# A nanobody against an archaeal plasmid stabilization protein

The surface covered by the nanobody comprised the N-terminal strand of the target, an archaeal plasmid stabilization protein, and the helices beside it. The strand offered backbone groups for hydrogen bonding, while the helices presented aliphatic and aromatic side chains among charged ones.

Target sequence: MYKLLIRVKLSKELRKLNKKNHVLFEAIFKKADEICINPQHYKNLNYPLNKYKRVHIDSNFVLCFSVDEKAQTVTLVKLAHHKDAY

Starting nanobody: EVQLVESGGGVVQPGRSLRLSCAASGFTLSDAQMHWVRQAPGKGLEWIGNIFFGSYKSYNPSLKSLVTISRDDSTNTLYLQMNSLRAEDTAIYYCARIDVYDSDPNGGSYVEYYWGKGTLVTVSS

Computed backbone of the complex, before any changes:
Amino acid sequence: MYKLLIRVKLSKELRKLNKKNHVLFEAIFKKADEICINPQHYKNLNYPLNKYKRVHIDSNFVLCFSVDEKAQTVTLVKLAHHKDAY
Amino acid sequence: EVQLVESGGGVVQPGRSLRLSCAASGFTLSDAQMHWVRQAPGKGLEWIGNIFFGSYKSYNPSLKSLVTISRDDSTNTLYLQMNSLRAEDTAIYYCARIDVYDSDPNGGSYVEYYWGKGTLVTVSS
């Protein structure tokens, strides 16, 4: 299981989200747990974002993350609405 | 100034429980990504687990049944509960804040670490 880190900017957004939409907040962290179990299950994005991976959170949001195999770390980078994700 | 002070270590007998504390100052614990890490004599750092924001927690799978991380926001204190202690749990225990920032102009990610001095736990009969 990989160690979870979250980019500071995203951390601030998630803290606000916990207050405004707790259901989405819980869904994000449930998915983060799934990611940390086997992050290589997820495919990389295309160039120029090819160091990142993405996963959908319900039908409306996309969570972007990176994986460091040497450090055994998953870093959550960005949460975007599906229409704005790319 | 960010400061982290661990306490609660000491000598304990095998099979007993121990709760470690980490008093934080200079920031609010619930705003940060907090971790517990240990280092046994002659070994590298071993990640124990983390706690974020409200109640998100995750643990090293090999330790998950033995430890619980908690936080008291009213006292700004992080805790590590350890149960059924064994000699192999002898280590210096650290709490840590880890901040991850956007990449610098040269394309690298920037990570800041804030460590306490640690508290020694010795499990010995």

All structures and binding changes described here were predicted by computation, and none was observed in an experiment. Residues are numbered sequentially along each chain, without an antibody numbering scheme.

1. Bearing the mutation of aspartate 99 to tryptophan, the binder was predicted to bind less strongly than the starting design. Asp99, in CDR3, had rested against the target's Val8, whereas the mutant could not be placed reliably on the target. The large indole may have been hard to accommodate, but no dependable contacts were available to show this.

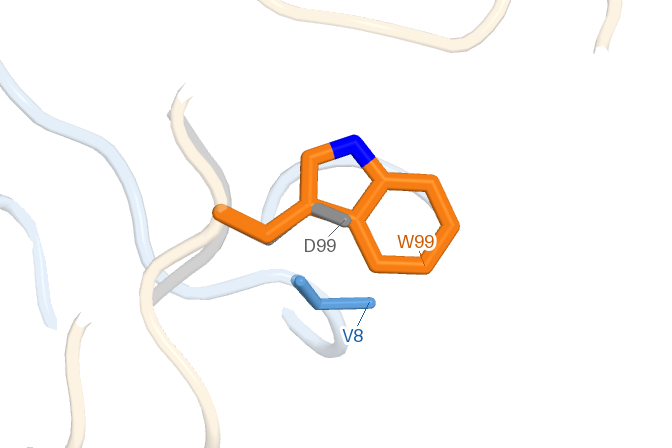
Aspartate 99 to tryptophan beside the target's Val8, with the old side chain in gray, the new one in orange and the target in blue. Throughout, dashed lines are the polar contacts of just the one model drawn; the description keeps to bonds found in a majority of the models.

2. Changing aspartate 99 to phenylalanine made the binder's predicted binding about the same as that of the starting design. The ring kept the contact with the target's Val8, while binder Val100 gained a contact with target Ile6 and binder Ile98 lost one with target Leu5. The charge at position 99 thus appeared dispensable, but with no advantage gained, aspartate stayed.

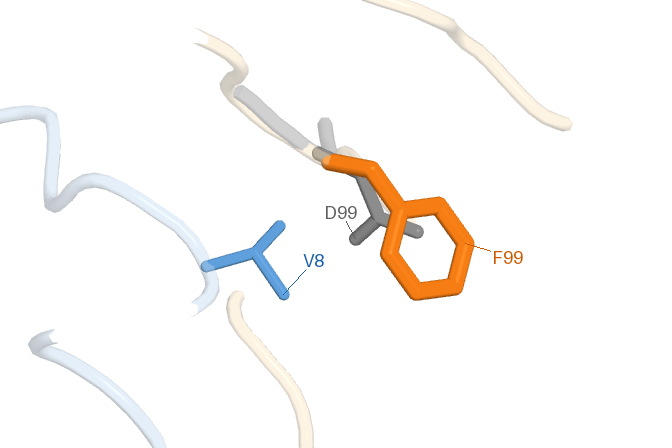
Aspartate 99 to phenylalanine beside the target's Val8.

3. Glutamine 33 to histidine was computed to be affinity-reducing relative to the starting design. In CDR1, Gln33 had lain against the target's Ile6 and formed hydrogen bonds to that residue's backbone and to Ser11. Histidine still touched Ile6 but made neither bond, and binder Phe53 lost contact with target Phe29. The rigid imidazole probably could not put its polar atoms where the flexible amide had.

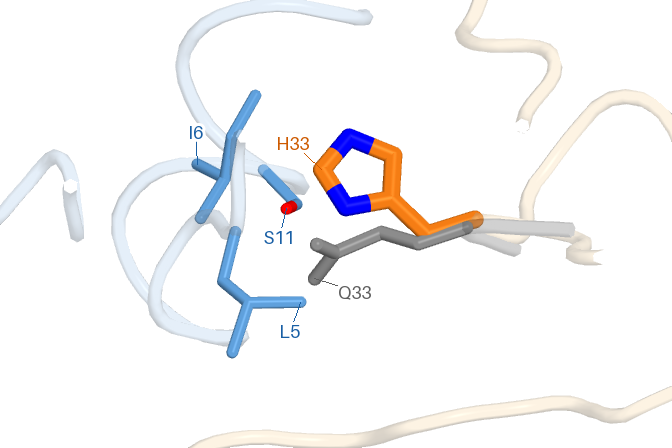
Glutamine 33 to histidine with the target's Leu5, Ile6 and Ser11.

4. With aspartate 99 changed to asparagine, predicted binding came out about equal to that of the starting design, which was retained. The neutral amide, close to aspartate in shape, met the target's Val8 as before. This fitted a nonpolar contact that had no use for a negative charge.

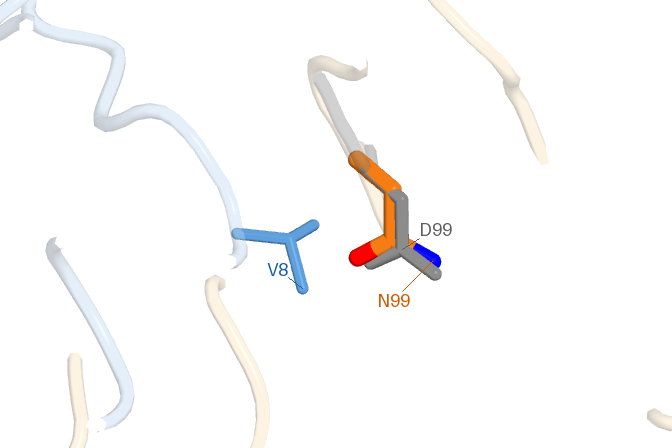
Aspartate 99 to asparagine beside the target's Val8.

5. The mutation of phenylalanine 53 to isoleucine left predicted affinity near its starting level. Phe53, in CDR2, had reached the target's Ile6, Ser11, Leu14, Phe25 and Phe29, a largely hydrophobic patch. Isoleucine touched Leu14, Arg15 and Phe25, and binder Ile98 parted from target Leu5. The mutation was not kept, but it suggested that this ring contributed less than its broad contact implied.

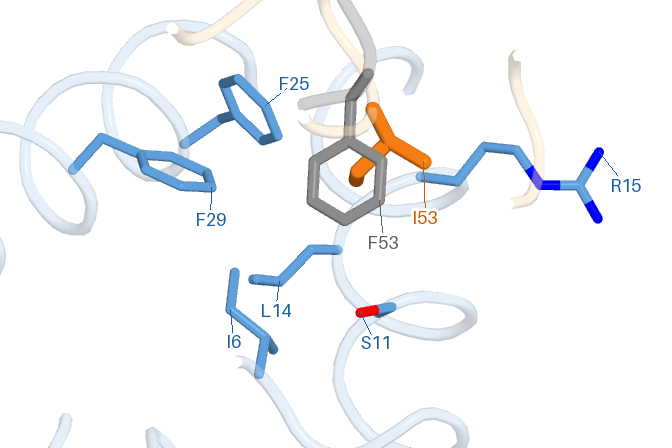
Phenylalanine 53 to isoleucine among the target's Ile6, Ser11, Leu14, Arg15, Phe25 and Phe29.

6. Here glutamine 33 to glutamate lowered predicted binding far below that of the starting design. No trustworthy arrangement of the complex emerged. Glutamate has nearly the shape of glutamine, but it is charged and cannot ordinarily donate a hydrogen bond. Losing a donor and burying a charge beside the backbone of the target's Ile6 were therefore plausible causes.

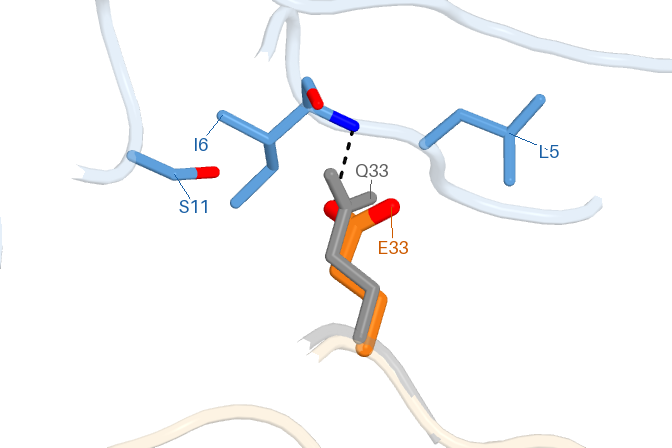
Glutamine 33 to glutamate with the target's Leu5, Ile6 and Ser11.

7. Carrying the mutation of glutamine 33 to aspartate, the binder was expected to hold the target less strongly than the starting design did. Its placement was again uncertain. A short carboxylate presumably could not reproduce the bonds of Gln33 to the target's Ile6 backbone and Ser11. Together, the replacements at this position pointed to a need for both the reach and the neutral amide of glutamine.

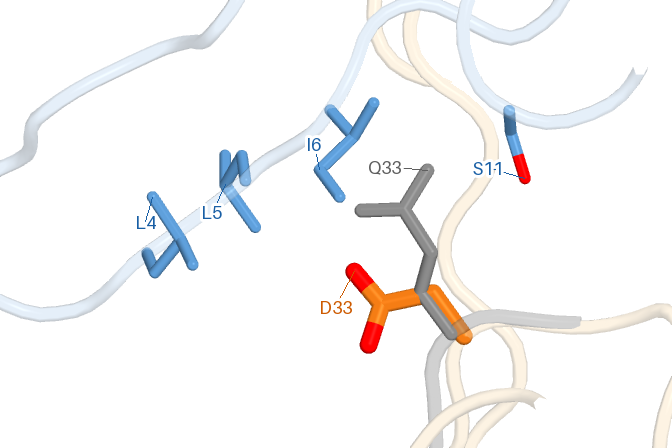
Glutamine 33 to aspartate with the target's Leu4, Leu5, Ile6 and Ser11.

8. Changing serine 58 to glutamine made the binder bind better than the starting design in the prediction. Ser58, in CDR2, had only grazed the target's Met1. Glutamine formed hydrogen bonds to the backbone of the target's Tyr2 and Leu4 and lay against Lys3 and Leu4. The binder's framework Trp47 also gained a contact with target Met1, although binder Ile98 lost its contact with target Leu5. The longer side chain apparently bridged a gap to the strand that serine could not span, and this mutant became the best design so far.

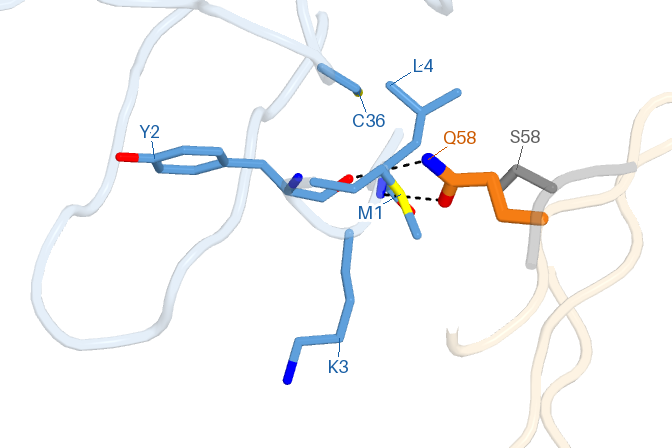
Serine 58 to glutamine with the target's Met1, Tyr2, Lys3, Leu4 and Cys36.

9. Phenylalanine 52 to asparagine was predicted to be affinity-reducing in the design carrying Gln58. The CDR2 ring had nestled against the target's Leu4, Ile6 and Phe29, and asparagine retained only Phe29. A small polar amide was probably a poor substitute for an aromatic surface among these nonpolar side chains, and Phe52 stayed.

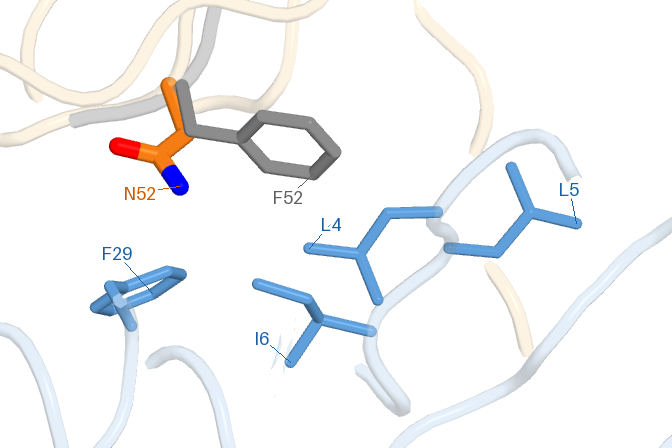
Phenylalanine 52 to asparagine with the target's Leu4, Leu5, Ile6 and Phe29.

10. With phenylalanine 53 changed to alanine, modelled binding came out stronger than for the best design so far. Phe53 had touched the target's Ile6, Ser11, Leu14, Arg15, Phe25 and Phe29, of which alanine kept only Phe25. The binder's neighbouring Phe52, however, left target Leu4 and gained Ser11 and Leu14, while binder Gln33 acquired a hydrogen bond to the Leu4 backbone. Shrinking one side chain seemingly let the adjacent ring settle into the patch, room that the bulkier isoleucine may not have given. Ala53 was carried forward with Gln58.

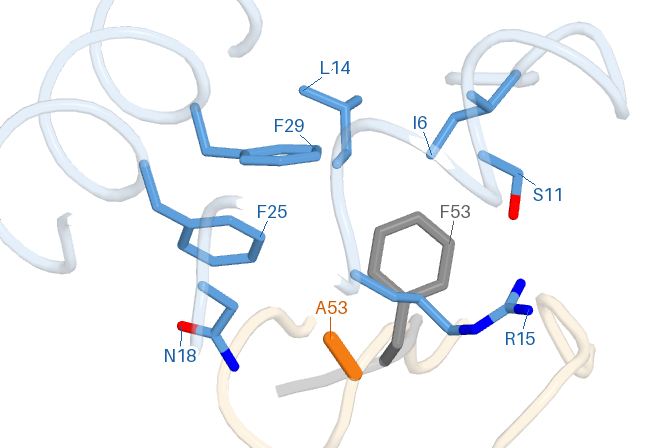
Phenylalanine 53 to alanine among the target's Ile6, Ser11, Leu14, Arg15, Asn18, Phe25 and Phe29.

11. The mutation of tyrosine 56 to proline severely compromised predicted affinity relative to the best design so far. Tyr56, in CDR2, had leaned on the target's Leu4, Phe29 and Asp33 and formed a hydrogen bond to Asp33. Proline made no lasting contact, and new contacts from binder Lys57 to target Phe25 and Phe29 did not compensate. Loss of the ring and its hydroxyl probably mattered, and proline's constrained backbone may also have reshaped the loop.

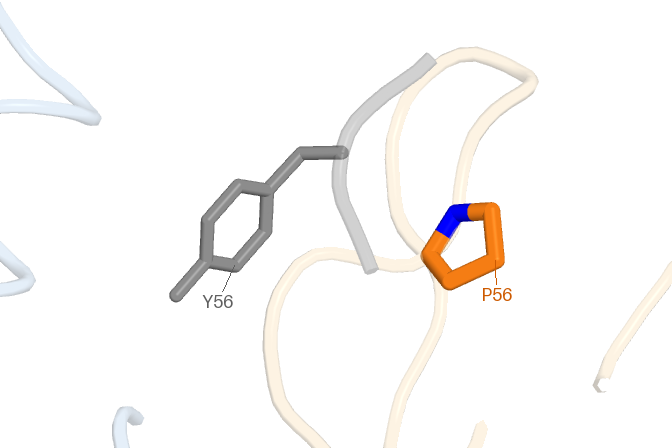
Tyrosine 56 to proline, with the old binder laid onto the new pose and no target residue near enough to be drawn.

12. Here aspartate 102 to glutamine kept computed binding about level with the best design so far. In CDR3, Asp102 had formed a salt bridge with the target's Arg7. Glutamine stayed against Arg7 and made a hydrogen bond instead, and a backbone hydrogen bond appeared from binder Gly107 to target Tyr52. These neutral bonds may have offset the lost ion pair. The mutation was not adopted.

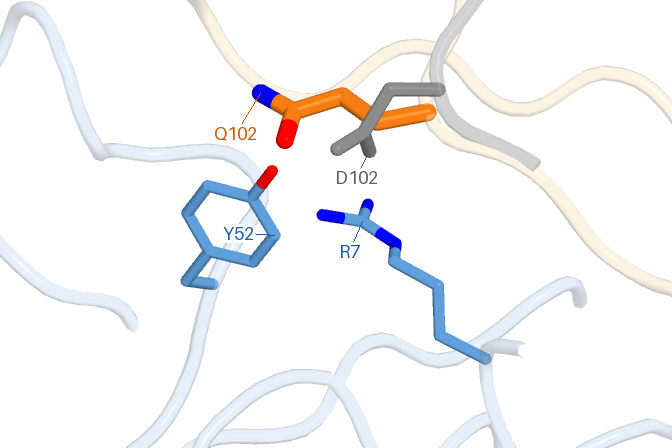
Aspartate 102 to glutamine with the target's Arg7 and Tyr52.

13. Bearing the mutation of glycine 108 to glutamate, the binder was predicted to bind about as strongly as the best design so far. Gly108, in CDR3, had made no persistent contact, and glutamate merely brushed the target's Lys51. Opposite charges that meet so loosely probably gain little over remaining in water, and glycine was retained.

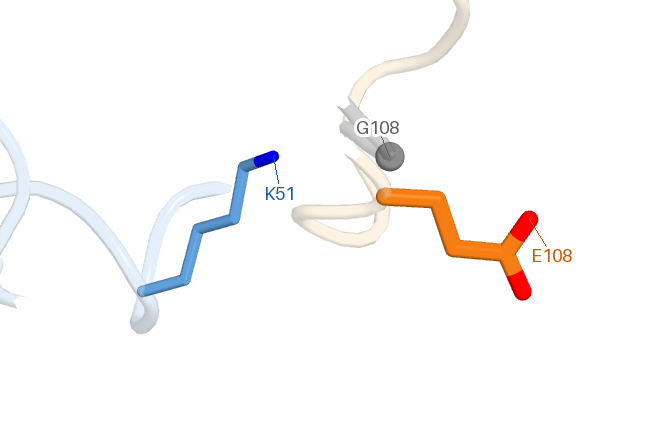
Glycine 108 to glutamate near the target's Lys51.

14. Changing aspartate 31 to glutamate made little difference to predicted binding, and the best design so far stood. In CDR1, both residues lay against the target's Arg15 and formed a hydrogen bond to it through their own backbone, but only aspartate made a salt bridge. That particular ion pair therefore seemed to add little beyond the contacts that remained.

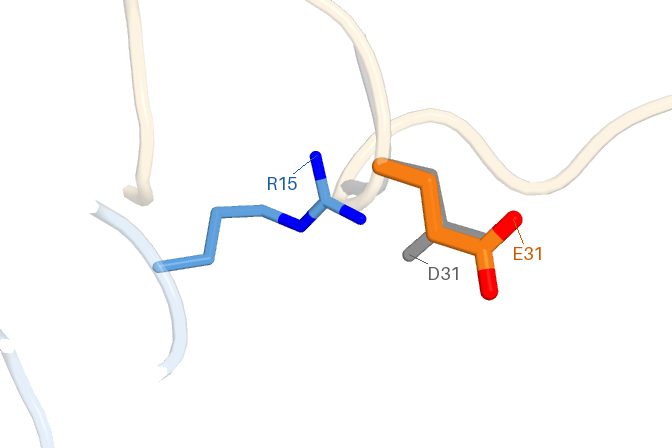
Aspartate 31 to glutamate beside the target's Arg15.

15. Valine 100 to leucine was modelled as affinity-reducing against the best design so far. Val100, in CDR3, had fitted against the target's Leu5, Arg7 and Thr75, with a main-chain hydrogen bond to the backbone of Val8. Leucine preserved that bond and the Leu5 contact but lost Arg7 and Thr75. As both residues are hydrophobic, shape was the likely distinction: valine branches next to the backbone and favors an extended chain.

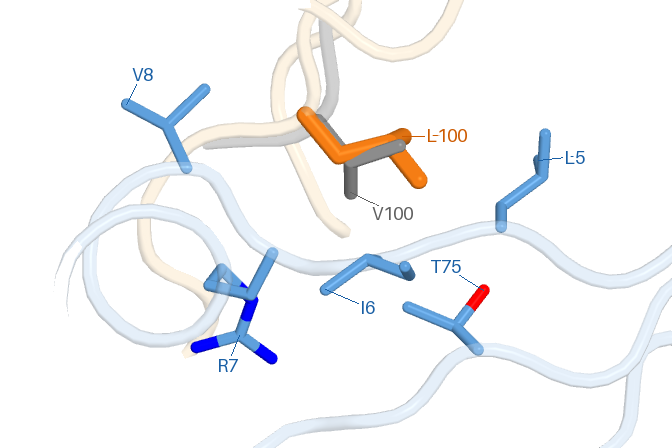
Valine 100 to leucine with the target's Leu5, Ile6, Arg7, Val8 and Thr75.

16. With phenylalanine 52 changed to alanine, predicted binding came out far weaker than for the best design so far. Phe52 had by now spanned the target's Ile6, Ser11, Leu14, Arg15, Phe25 and Phe29. Alanine scarcely reached Ile6, and binder Gln33 also ceased to rest against that residue. With position 53 already small, there was presumably no neighbouring ring to take over the patch.

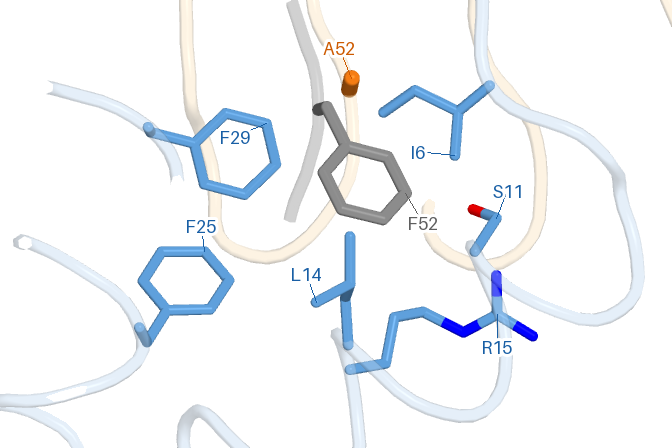
Phenylalanine 52 to alanine among the target's Ile6, Ser11, Leu14, Arg15, Phe25 and Phe29.

The best design overall combined serine 58 to glutamine with phenylalanine 53 to alanine. It was predicted to bind far better than the starting nanobody, and its interface was modelled with confidence.

Final nanobody: EVQLVESGGGVVQPGRSLRLSCAASGFTLSDAQMHWVRQAPGKGLEWIGNIFAGSYKQYNPSLKSLVTISRDDSTNTLYLQMNSLRAEDTAIYYCARIDVYDSDPNGGSYVEYYWGKGTLVTVSS

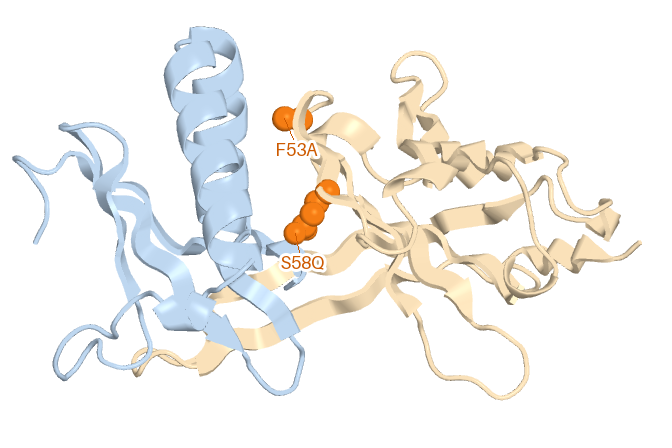
The whole final complex, with the target in pale blue, the binder in pale orange and the side chains that differ from the start as orange spheres.

Along the target's N-terminal strand, the predictions favored glutamines at binder positions 33 and 58, whose long neutral side chains bonded to the backbone, and a compact valine at 100. Over the hydrophobic patch they favored phenylalanine at binder position 52 with a small neighbour at 53, together with tyrosine at 56 reaching the target's Asp33. Binder positions 31, 99, 102 and 108 each tolerated some change but yielded no gain. The choices to avoid in the binder, by these predictions, were histidine or an acid at 33, a small or polar residue at 52, proline at 56, tryptophan at 99 and leucine at 100.